The surface that this nanobody covers on its target, an 8-oxo-dGTP diphosphatase from Micrococcales, consists mostly of loops, with a few strand residues and a glutamate-rich stretch of helix. All structures and binding effects described here are computed estimates that no experiment has tested.

Target sequence: MSQALEGGGCQIILVAADGAVLLQLRDDKDWIPYPGMWAVPGGMLEPGESPLDCIVREVREELGVDLAPEVVVHLETVVRSYGVEHTFTAPLDVPADEIVLTEGQRVDWFTPEQVAQMHLAYEDDDVLAAFFAARA

Starting nanobody: EVQLVESGGGLVQPGGSLTLSCAASGFIFRFWDMAWYRQAPGKKRELVAGVSIDDTTGYMDSVKGRFTISRDNAKNSVYLQMNSLRAEDTAVYYCAAVDPRTDRPKYWGQGTLVTVSS

Modelled complex:
């Protein structure tokens, strides 16, 4: 009964003081969706995990960053083609080369102008466009 | 409780065929990429084949043309059809659920042994 509703994913728009956002480069494997494209960091909820706990865990696991939960702001929860998605934002002011990565990962900071000229994975183009418009 | 339960392993002669099955429960199967890994004695676990949430498939070079991965979202199952088996395919085969956002395996089965021997 309740276990069927525990799916879904989380993503986070990490924003630097100058307005740039942190994106993560997806693996370039032939069998995964959106190979080699940039995306907003995130991951799937584990059973029984709240969306907030999920995104704090995912940022720690993927980026080596311990976000204080109180600085994490929920932006929206929507149903997408690949499931329910919870979107958050939080400030982060760390140079990309100081972010601890697992083997093969790449992250970088992109300005809103750079993002506007990119093709991003999933629906992240639309997510970031709305985010920048709301802050303008 | 997340479970991945493999079956279908066994002893087979070179040139033979086997079908591996993996039954999943405890998570929403259609939202996860699925993969088969294998680990031969004394070697690291390696990706054999994957199938994404949009049904895109991929294979390691040494099995292309011989192995076929498929998924059945209605049955929460993933399969590996293995044809033209060789001695070097001998390994424990593991089913894995892969987070489609991070591309990292999150859940693993216990494995099923495939032995290819004359």
């Amino acid at each position: 009964m309740s276990q069927a509703l525990e799916g879904g994913g989380c993503q986070i728009i990490l924003v630097a003081a100058d307005g740039a956002v942190l994106l993560q480069l997806r693996d370039d494997k032939d069998w995964i969706p959106y190979p080699g494209m940039w995306a907003v960091p995130g991951g799937m909820l584990e059973p029984g995990e709240s969306p907030l706990d999920c995104i704090v865990r995912e940022v720690r696991e993927e980026l080596g960053v311990d976000l204080a939960p109180e600085v994490v702001v929920h932006l929206e929860t929507v149903v997408r083609s690949y499931g329910v998605e919870h979107t958050f934002t939080a400030p982060l002011d760390v140079p990309a080369d100081e972010i601890v990565l697992t083997e093969g990962q790449r992250v970088d900071w992109f300005t809103p102008e750079q993002v506007a000229q990119m093709h991003l994975a999933y629906e992240d183009d639309d997510v970031l466009a709305a985010f920048f418009a709301a802050r303008a | 409780e997340v479970q991945l339960v493999e079956s279908g392993g066994g002893l087979v002669q070179p040139g033979g065929s086997l079908t591996l099955s993996c039954a999943a429960s405890g998570f929403i199967f259609r939202f996860w990429d699925m993969a088969w890994y294998r680990q031969a004695p004394g070697k690291k676990r390696e990706l054999v084949a994957g199938v994404s949430i949009d049904d895109t498939t991929g294979y390691m070079d040494s099995v292309k043309g011989r192995f076929t991965i498929s998924r059945d979202n209605a049955k929460n199952s993933v399969y590996l059809q293995m044809n033209s088996l060789r001695a070097e395919d001998t390994a424990v085969y593991y089913c894995a659920a892969v987070d489609p956002r991070t591309d990292r395996p999150k859940y693993w089965g216990q494995g099923t042994l495939v032995t290819v021997s004359s």

Numbering runs sequentially along each chain, without an antibody scheme. Every substitution is in the binder, and the contact partners named belong to the target. Each step is compared with the working design, the best variant so far.

The first step combines W32Y in CDR1 with K106M in CDR3. W32 rests on target M44, while K106 forms salt bridges with E46 and E61, close to the positive R57. The binder bearing both is predicted to stick less well than the starting design. Both new side chains contact M44, but the salt bridges disappear, a plausible cost that cannot be separated from the effect of W32Y.

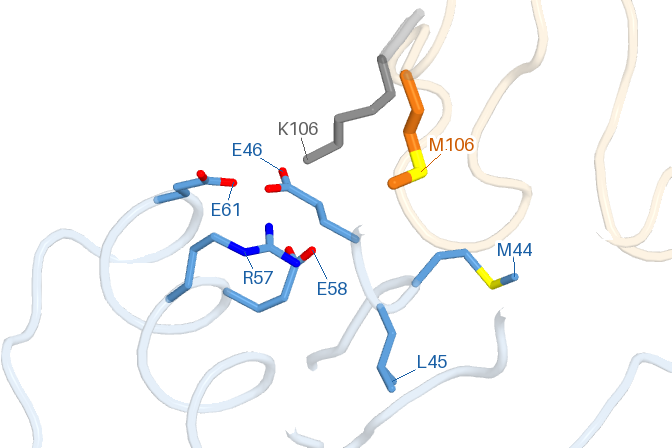
K106M is shown with the old side chain gray, the new one orange, and target M44, E46, R57 and E61 blue. Each close-up shows one of several predicted models, with close polar atoms joined by dashes; the discussion ignores those that don't recur across predictions.

I28F enlarges a CDR1 residue that only grazes target G7. The modeled complex is likely no tighter or looser, so I28 stays. Phenylalanine lies against E6 and G7, but extra contact with this loop apparently adds little.

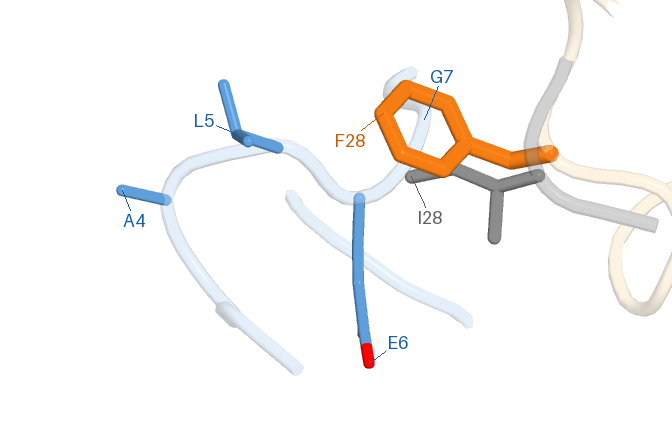
I28F appears beside target L5, E6 and G7.

Next come D54I in CDR2 and D99L in CDR3. D54 brushes target P33, whereas D99 lies against G43 and M44 and hydrogen-bonds to the M44 backbone, near the acidic E58. Predicted binding comes out far weaker. The variant cannot be placed reliably on the target, though leucine's inability to make that hydrogen bond is one possible cause.

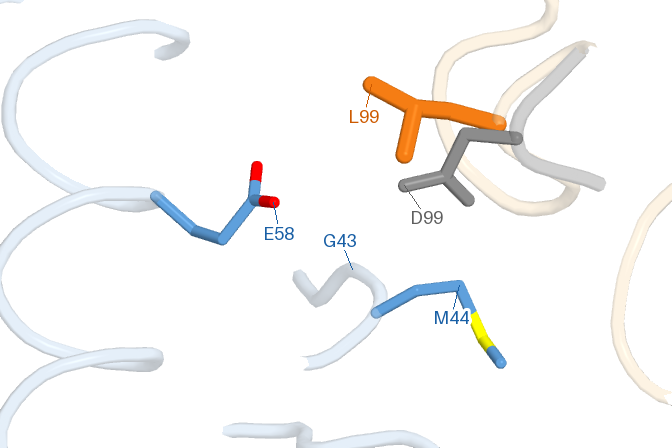
D99L is drawn with target G43, M44 and E58.

R104W replaces a CDR3 arginine that pairs with target E62 and hydrogen-bonds to the target's T102. This variant is dropped, as it is expected to bind worse. Its bound arrangement is uncertain, but a neutral indole presumably suits the acidic helix less than a positive charge does.

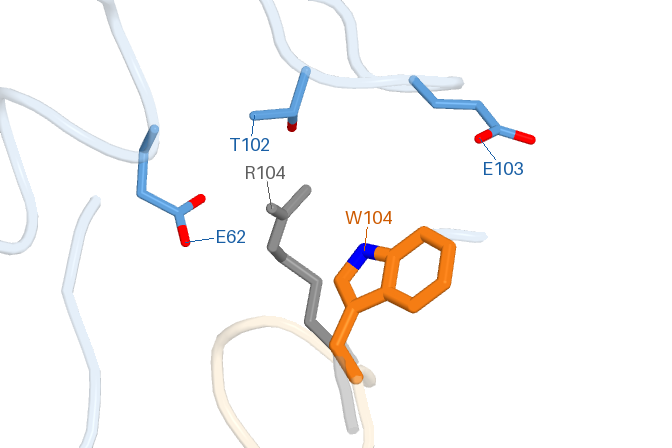
R104W is shown near target E62, T102 and E103.

I28Y and G50V change two lightly engaged positions: I28 beside target G7, and G50, in CDR2, beside target W31. Predicted affinity sinks far below that of the working design. With no dependable model of the complex, this step alone cannot tell which substitution is responsible.

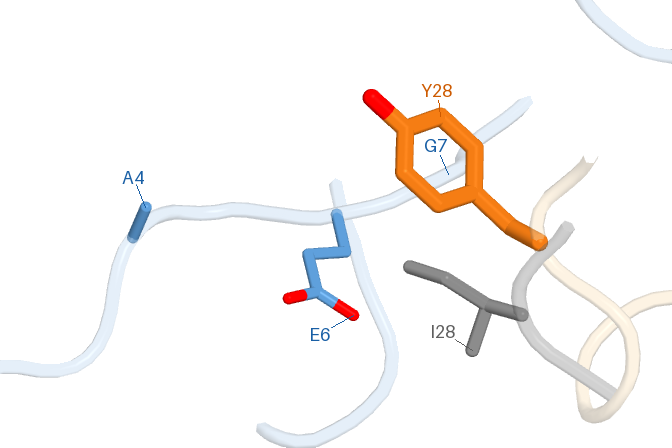
I28Y appears with target A4, E6 and G7.

G50L alters only the glycine next to target W31. The binder bearing it is predicted to stick far worse. No trustworthy pose emerges, but a side chain here may take up room that the tryptophan needs, which could also explain the previous result.

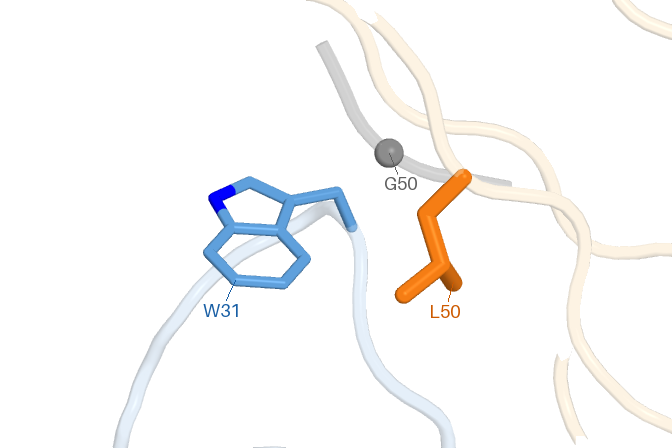
G50L is drawn beside target W31.

T102Y puts an aromatic ring in place of the binder's CDR3 threonine that leans on target E62. The computed complex is likely much looser. Its geometry is unresolved, so crowding by the larger tyrosine is only a guess.

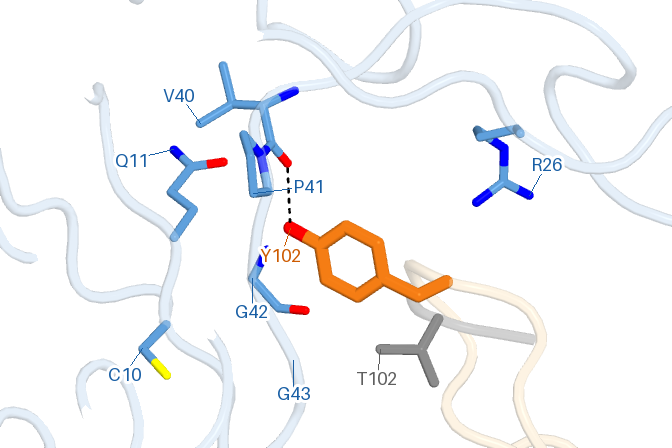
Binder T102Y is shown with target Q11, R26, G42 and G43.

D103T replaces a CDR3 aspartate that touches target I32 and forms a salt bridge with R26, while sitting near the negative D27. Predicted binding comes out stronger, and D103T joins the working design. Threonine keeps the I32 contact and hydrogen-bonds to D27. Turning a repulsion into a hydrogen bond seems to outweigh losing the salt bridge, so judge a charge by all its neighbors.

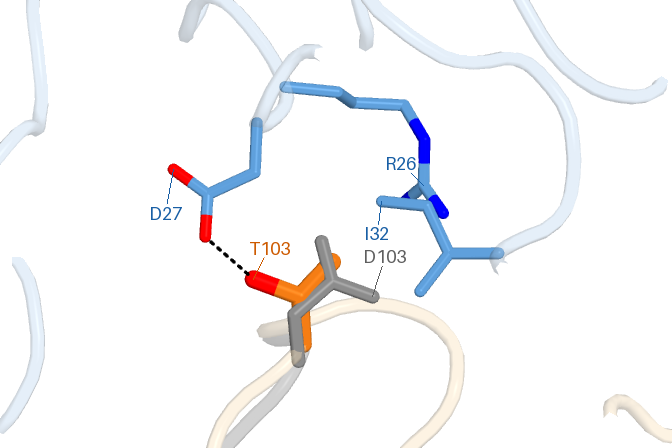
D103T appears among target R26, D27 and I32.

D99L now comes alone, removing the aspartate that contacts target G43 and bonds to the M44 backbone. The variant is dropped, with far worse predicted binding. Although no reliable structure results, D99L is evidently damaging without D54I. The hydrogen bond probably matters more than any repulsion from E58.

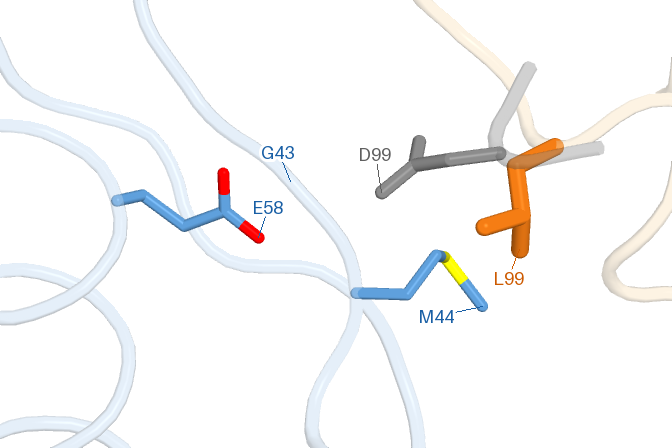
D99L is shown beside target G43, M44 and E58.

R101K changes a heavily engaged CDR3 residue. In the working design, R101 forms salt bridges with target E85 and D124, hydrogen-bonds to Q11, R26 and V40, and touches G42 and Y122. Predicted affinity rises, and R101K is carried forward. Lysine retains the links to E85, Q11 and R26, adds a hydrogen bond to Y82, and lies along G42, G43 and M44. Its slimmer tip may fit this site better while supplying the same charge.

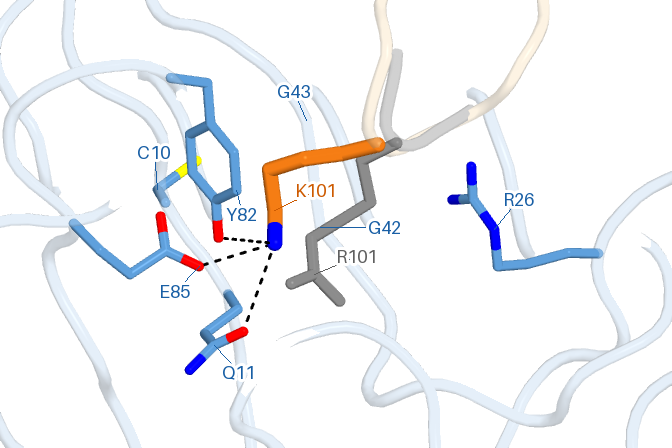
R101K is drawn with target Q11, R26, G42, G43, Y82 and E85.

F31Y in CDR1 is paired with P100V in CDR3. F31 rests on target Y82 and G83, while P100 touches M44 and bonds through its backbone to R26 and Y122. The binder bearing both is predicted to stick better, and both are kept. Y31 additionally reaches G7, and V100 gains Y82 while giving up the Y122 bond. Binder S52 also meets target W31. Broader packing may explain the gain, but neither substitution can claim it alone.

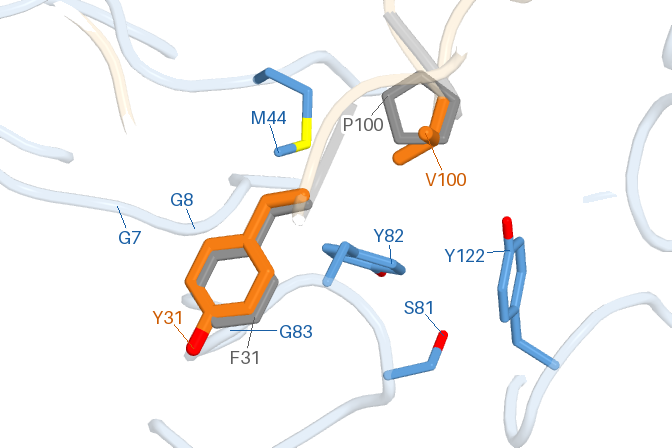
F31Y and P100V appear with target G7, M44, Y82, G83 and Y122.

G50I introduces a branched side chain where glycine skims target W31. The modeled complex is likely far looser. Isoleucine does contact W31, but binder D33, S52 and T56 all lose it, suggesting that one new contact disrupts a larger cradle around the ring.

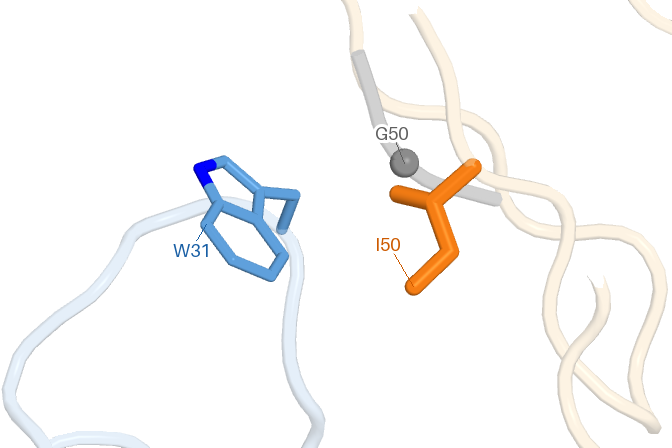
G50I is shown next to target W31.

Y107W enlarges a CDR3 residue in marginal contact with target E46 and P47. Computed binding comes out about equal, and Y107 stays. Tryptophan settles against P47 while binder L47 loses target W31, changes that may offset each other.

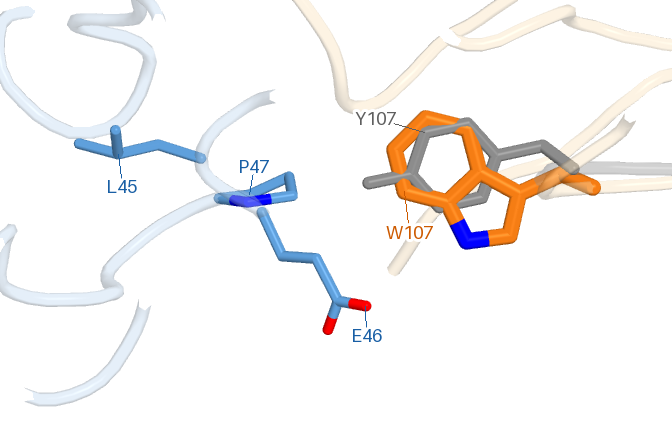
Y107W is drawn with target L45, E46 and P47.

K101N shortens and neutralizes the lysine that pairs with target E85 and hydrogen-bonds to Q11 and Y82. The variant is expected to bind far worse and is dropped. Asparagine still contacts R26, G42 and G43 but loses those other partners. Taken with the arginine result, this suggests that the site needs both reach and positive charge.

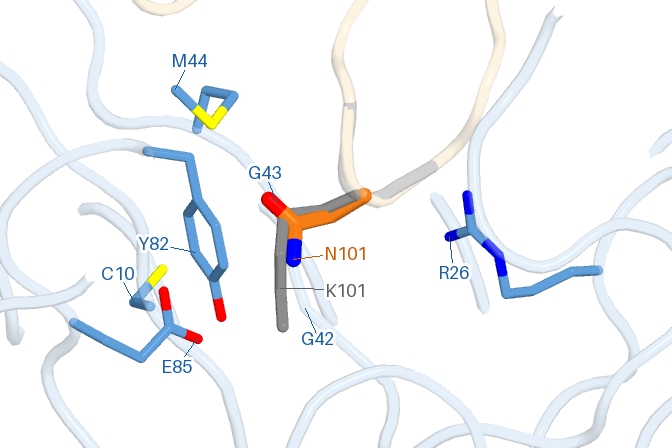
K101N appears among target R26, G42, G43, Y82 and E85.

T103Y and R104G alter adjacent CDR3 residues. T103 contacts target D27, K29 and I32, and R104 pairs with E62. Predicted affinity falls far below that of the working design. Tyrosine finds hydrogen bonds to R26 and Y122 in place of D27, while glycine makes no lasting contact. Losing the E62 salt bridge may contribute, as with R104W, but the two substitutions remain entangled.

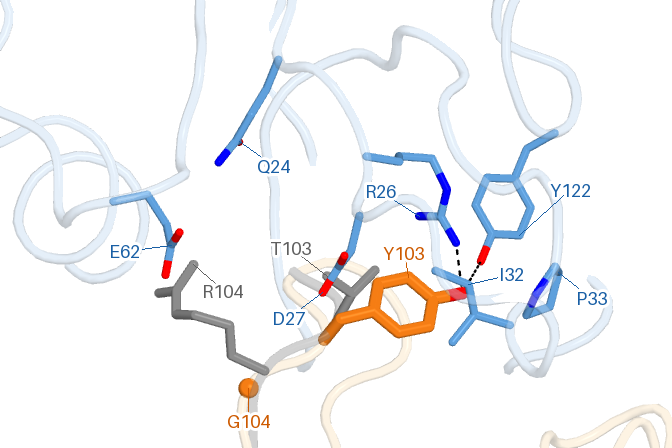
T103Y and R104G are shown with target R26, D27, I32, E62 and Y122.

F27R and Y31D both fall in CDR1, where F27 has no stable target partner and Y31 lies against G7, Y82 and G83. The binder bearing them is predicted to stick far worse. R27 stays unengaged, D31 only brushes M44 and Y82, and binder I53 loses target S81. Lost aromatic packing is a likely cause, though F27R could also disturb the loop's shape.

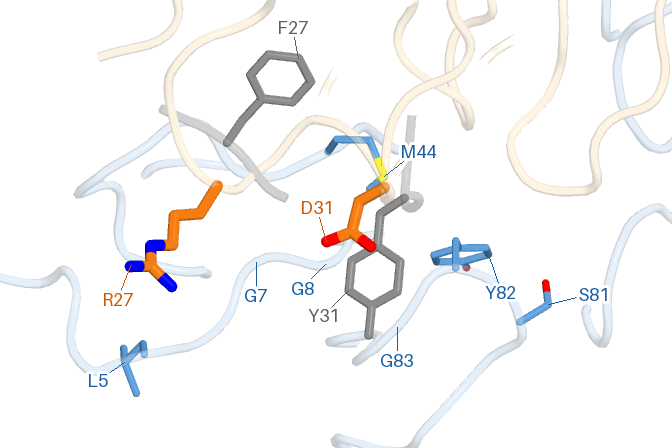
Y31D and F27R are drawn with target G7, M44, S81, Y82 and G83.

G50R places a long, charged side chain at the glycine bordering target W31. The computed complex is likely much looser. Arginine reaches W31 and I32, but binder D33, S52 and V98 lose their hold on W31. Charged and hydrophobic replacements fare alike, which points to a lack of space.

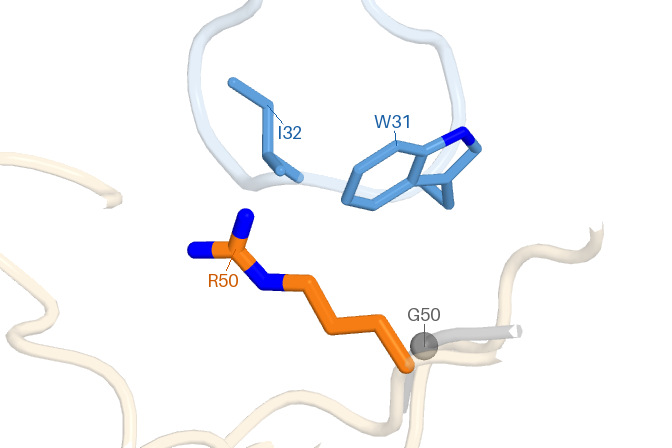
G50R appears beside target W31 and I32.

D99Y swaps in a ring for the aspartate that sits on target G43 and bonds to the M44 backbone. Predicted binding comes out far weaker. The model offers no credible placement, but the results for tyrosine and leucine together suggest that this spot calls for a small polar group.

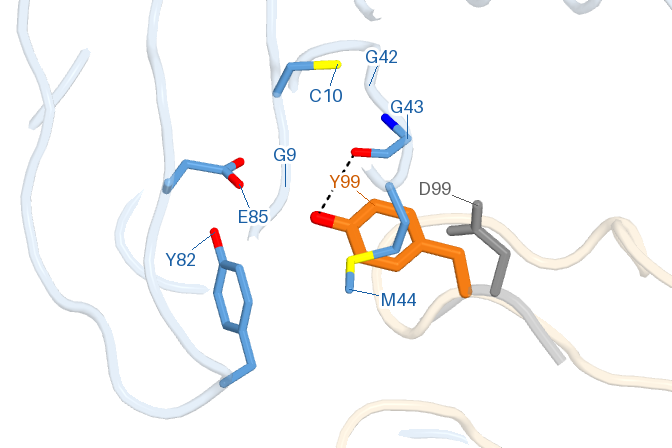
D99Y is shown with target G42, G43, M44 and Y82.

The best design overall carries F31Y, P100V, R101K and D103T. It is predicted to bind far better than the starting nanobody, and its interface is modeled with confidence.

Its sequence: EVQLVESGGGLVQPGGSLTLSCAASGFIFRYWDMAWYRQAPGKKRELVAGVSIDDTTGYMDSVKGRFTISRDNAKNSVYLQMNSLRAEDTAVYYCAAVDVKTTRPKYWGQGTLVTVSS

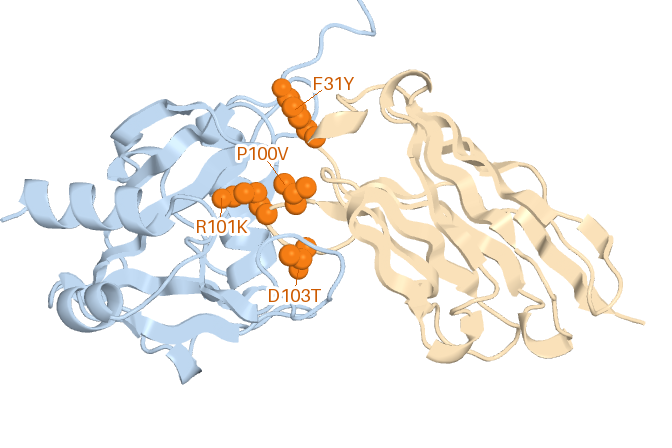
The whole complex shows the target in pale blue and the binder in pale orange, with side chains that differ from the start as orange spheres.

Against this target, the predictions favor an interface carried by CDR3. They prefer aspartate at binder position 99 for the target's M44 backbone, lysine at 101 to reach E85, Q11 and Y82, a compact residue at 102, and a small neutral hydrogen-bonding residue at 103 beside target D27. Positive charges at 104 and 106 appear to suit the target's glutamates, although 106 is changed only within a pair. Tyrosine at 31 and valine at 100 are favored together, both lying against target Y82.

The predictions also favor glycine at binder position 50, apparently to leave room for target W31. They argue against bulk at 50, 99 or 102 and against removing the charge at 101 or 104, while larger rings at the peripheral positions 28 and 107 bring no expected gain.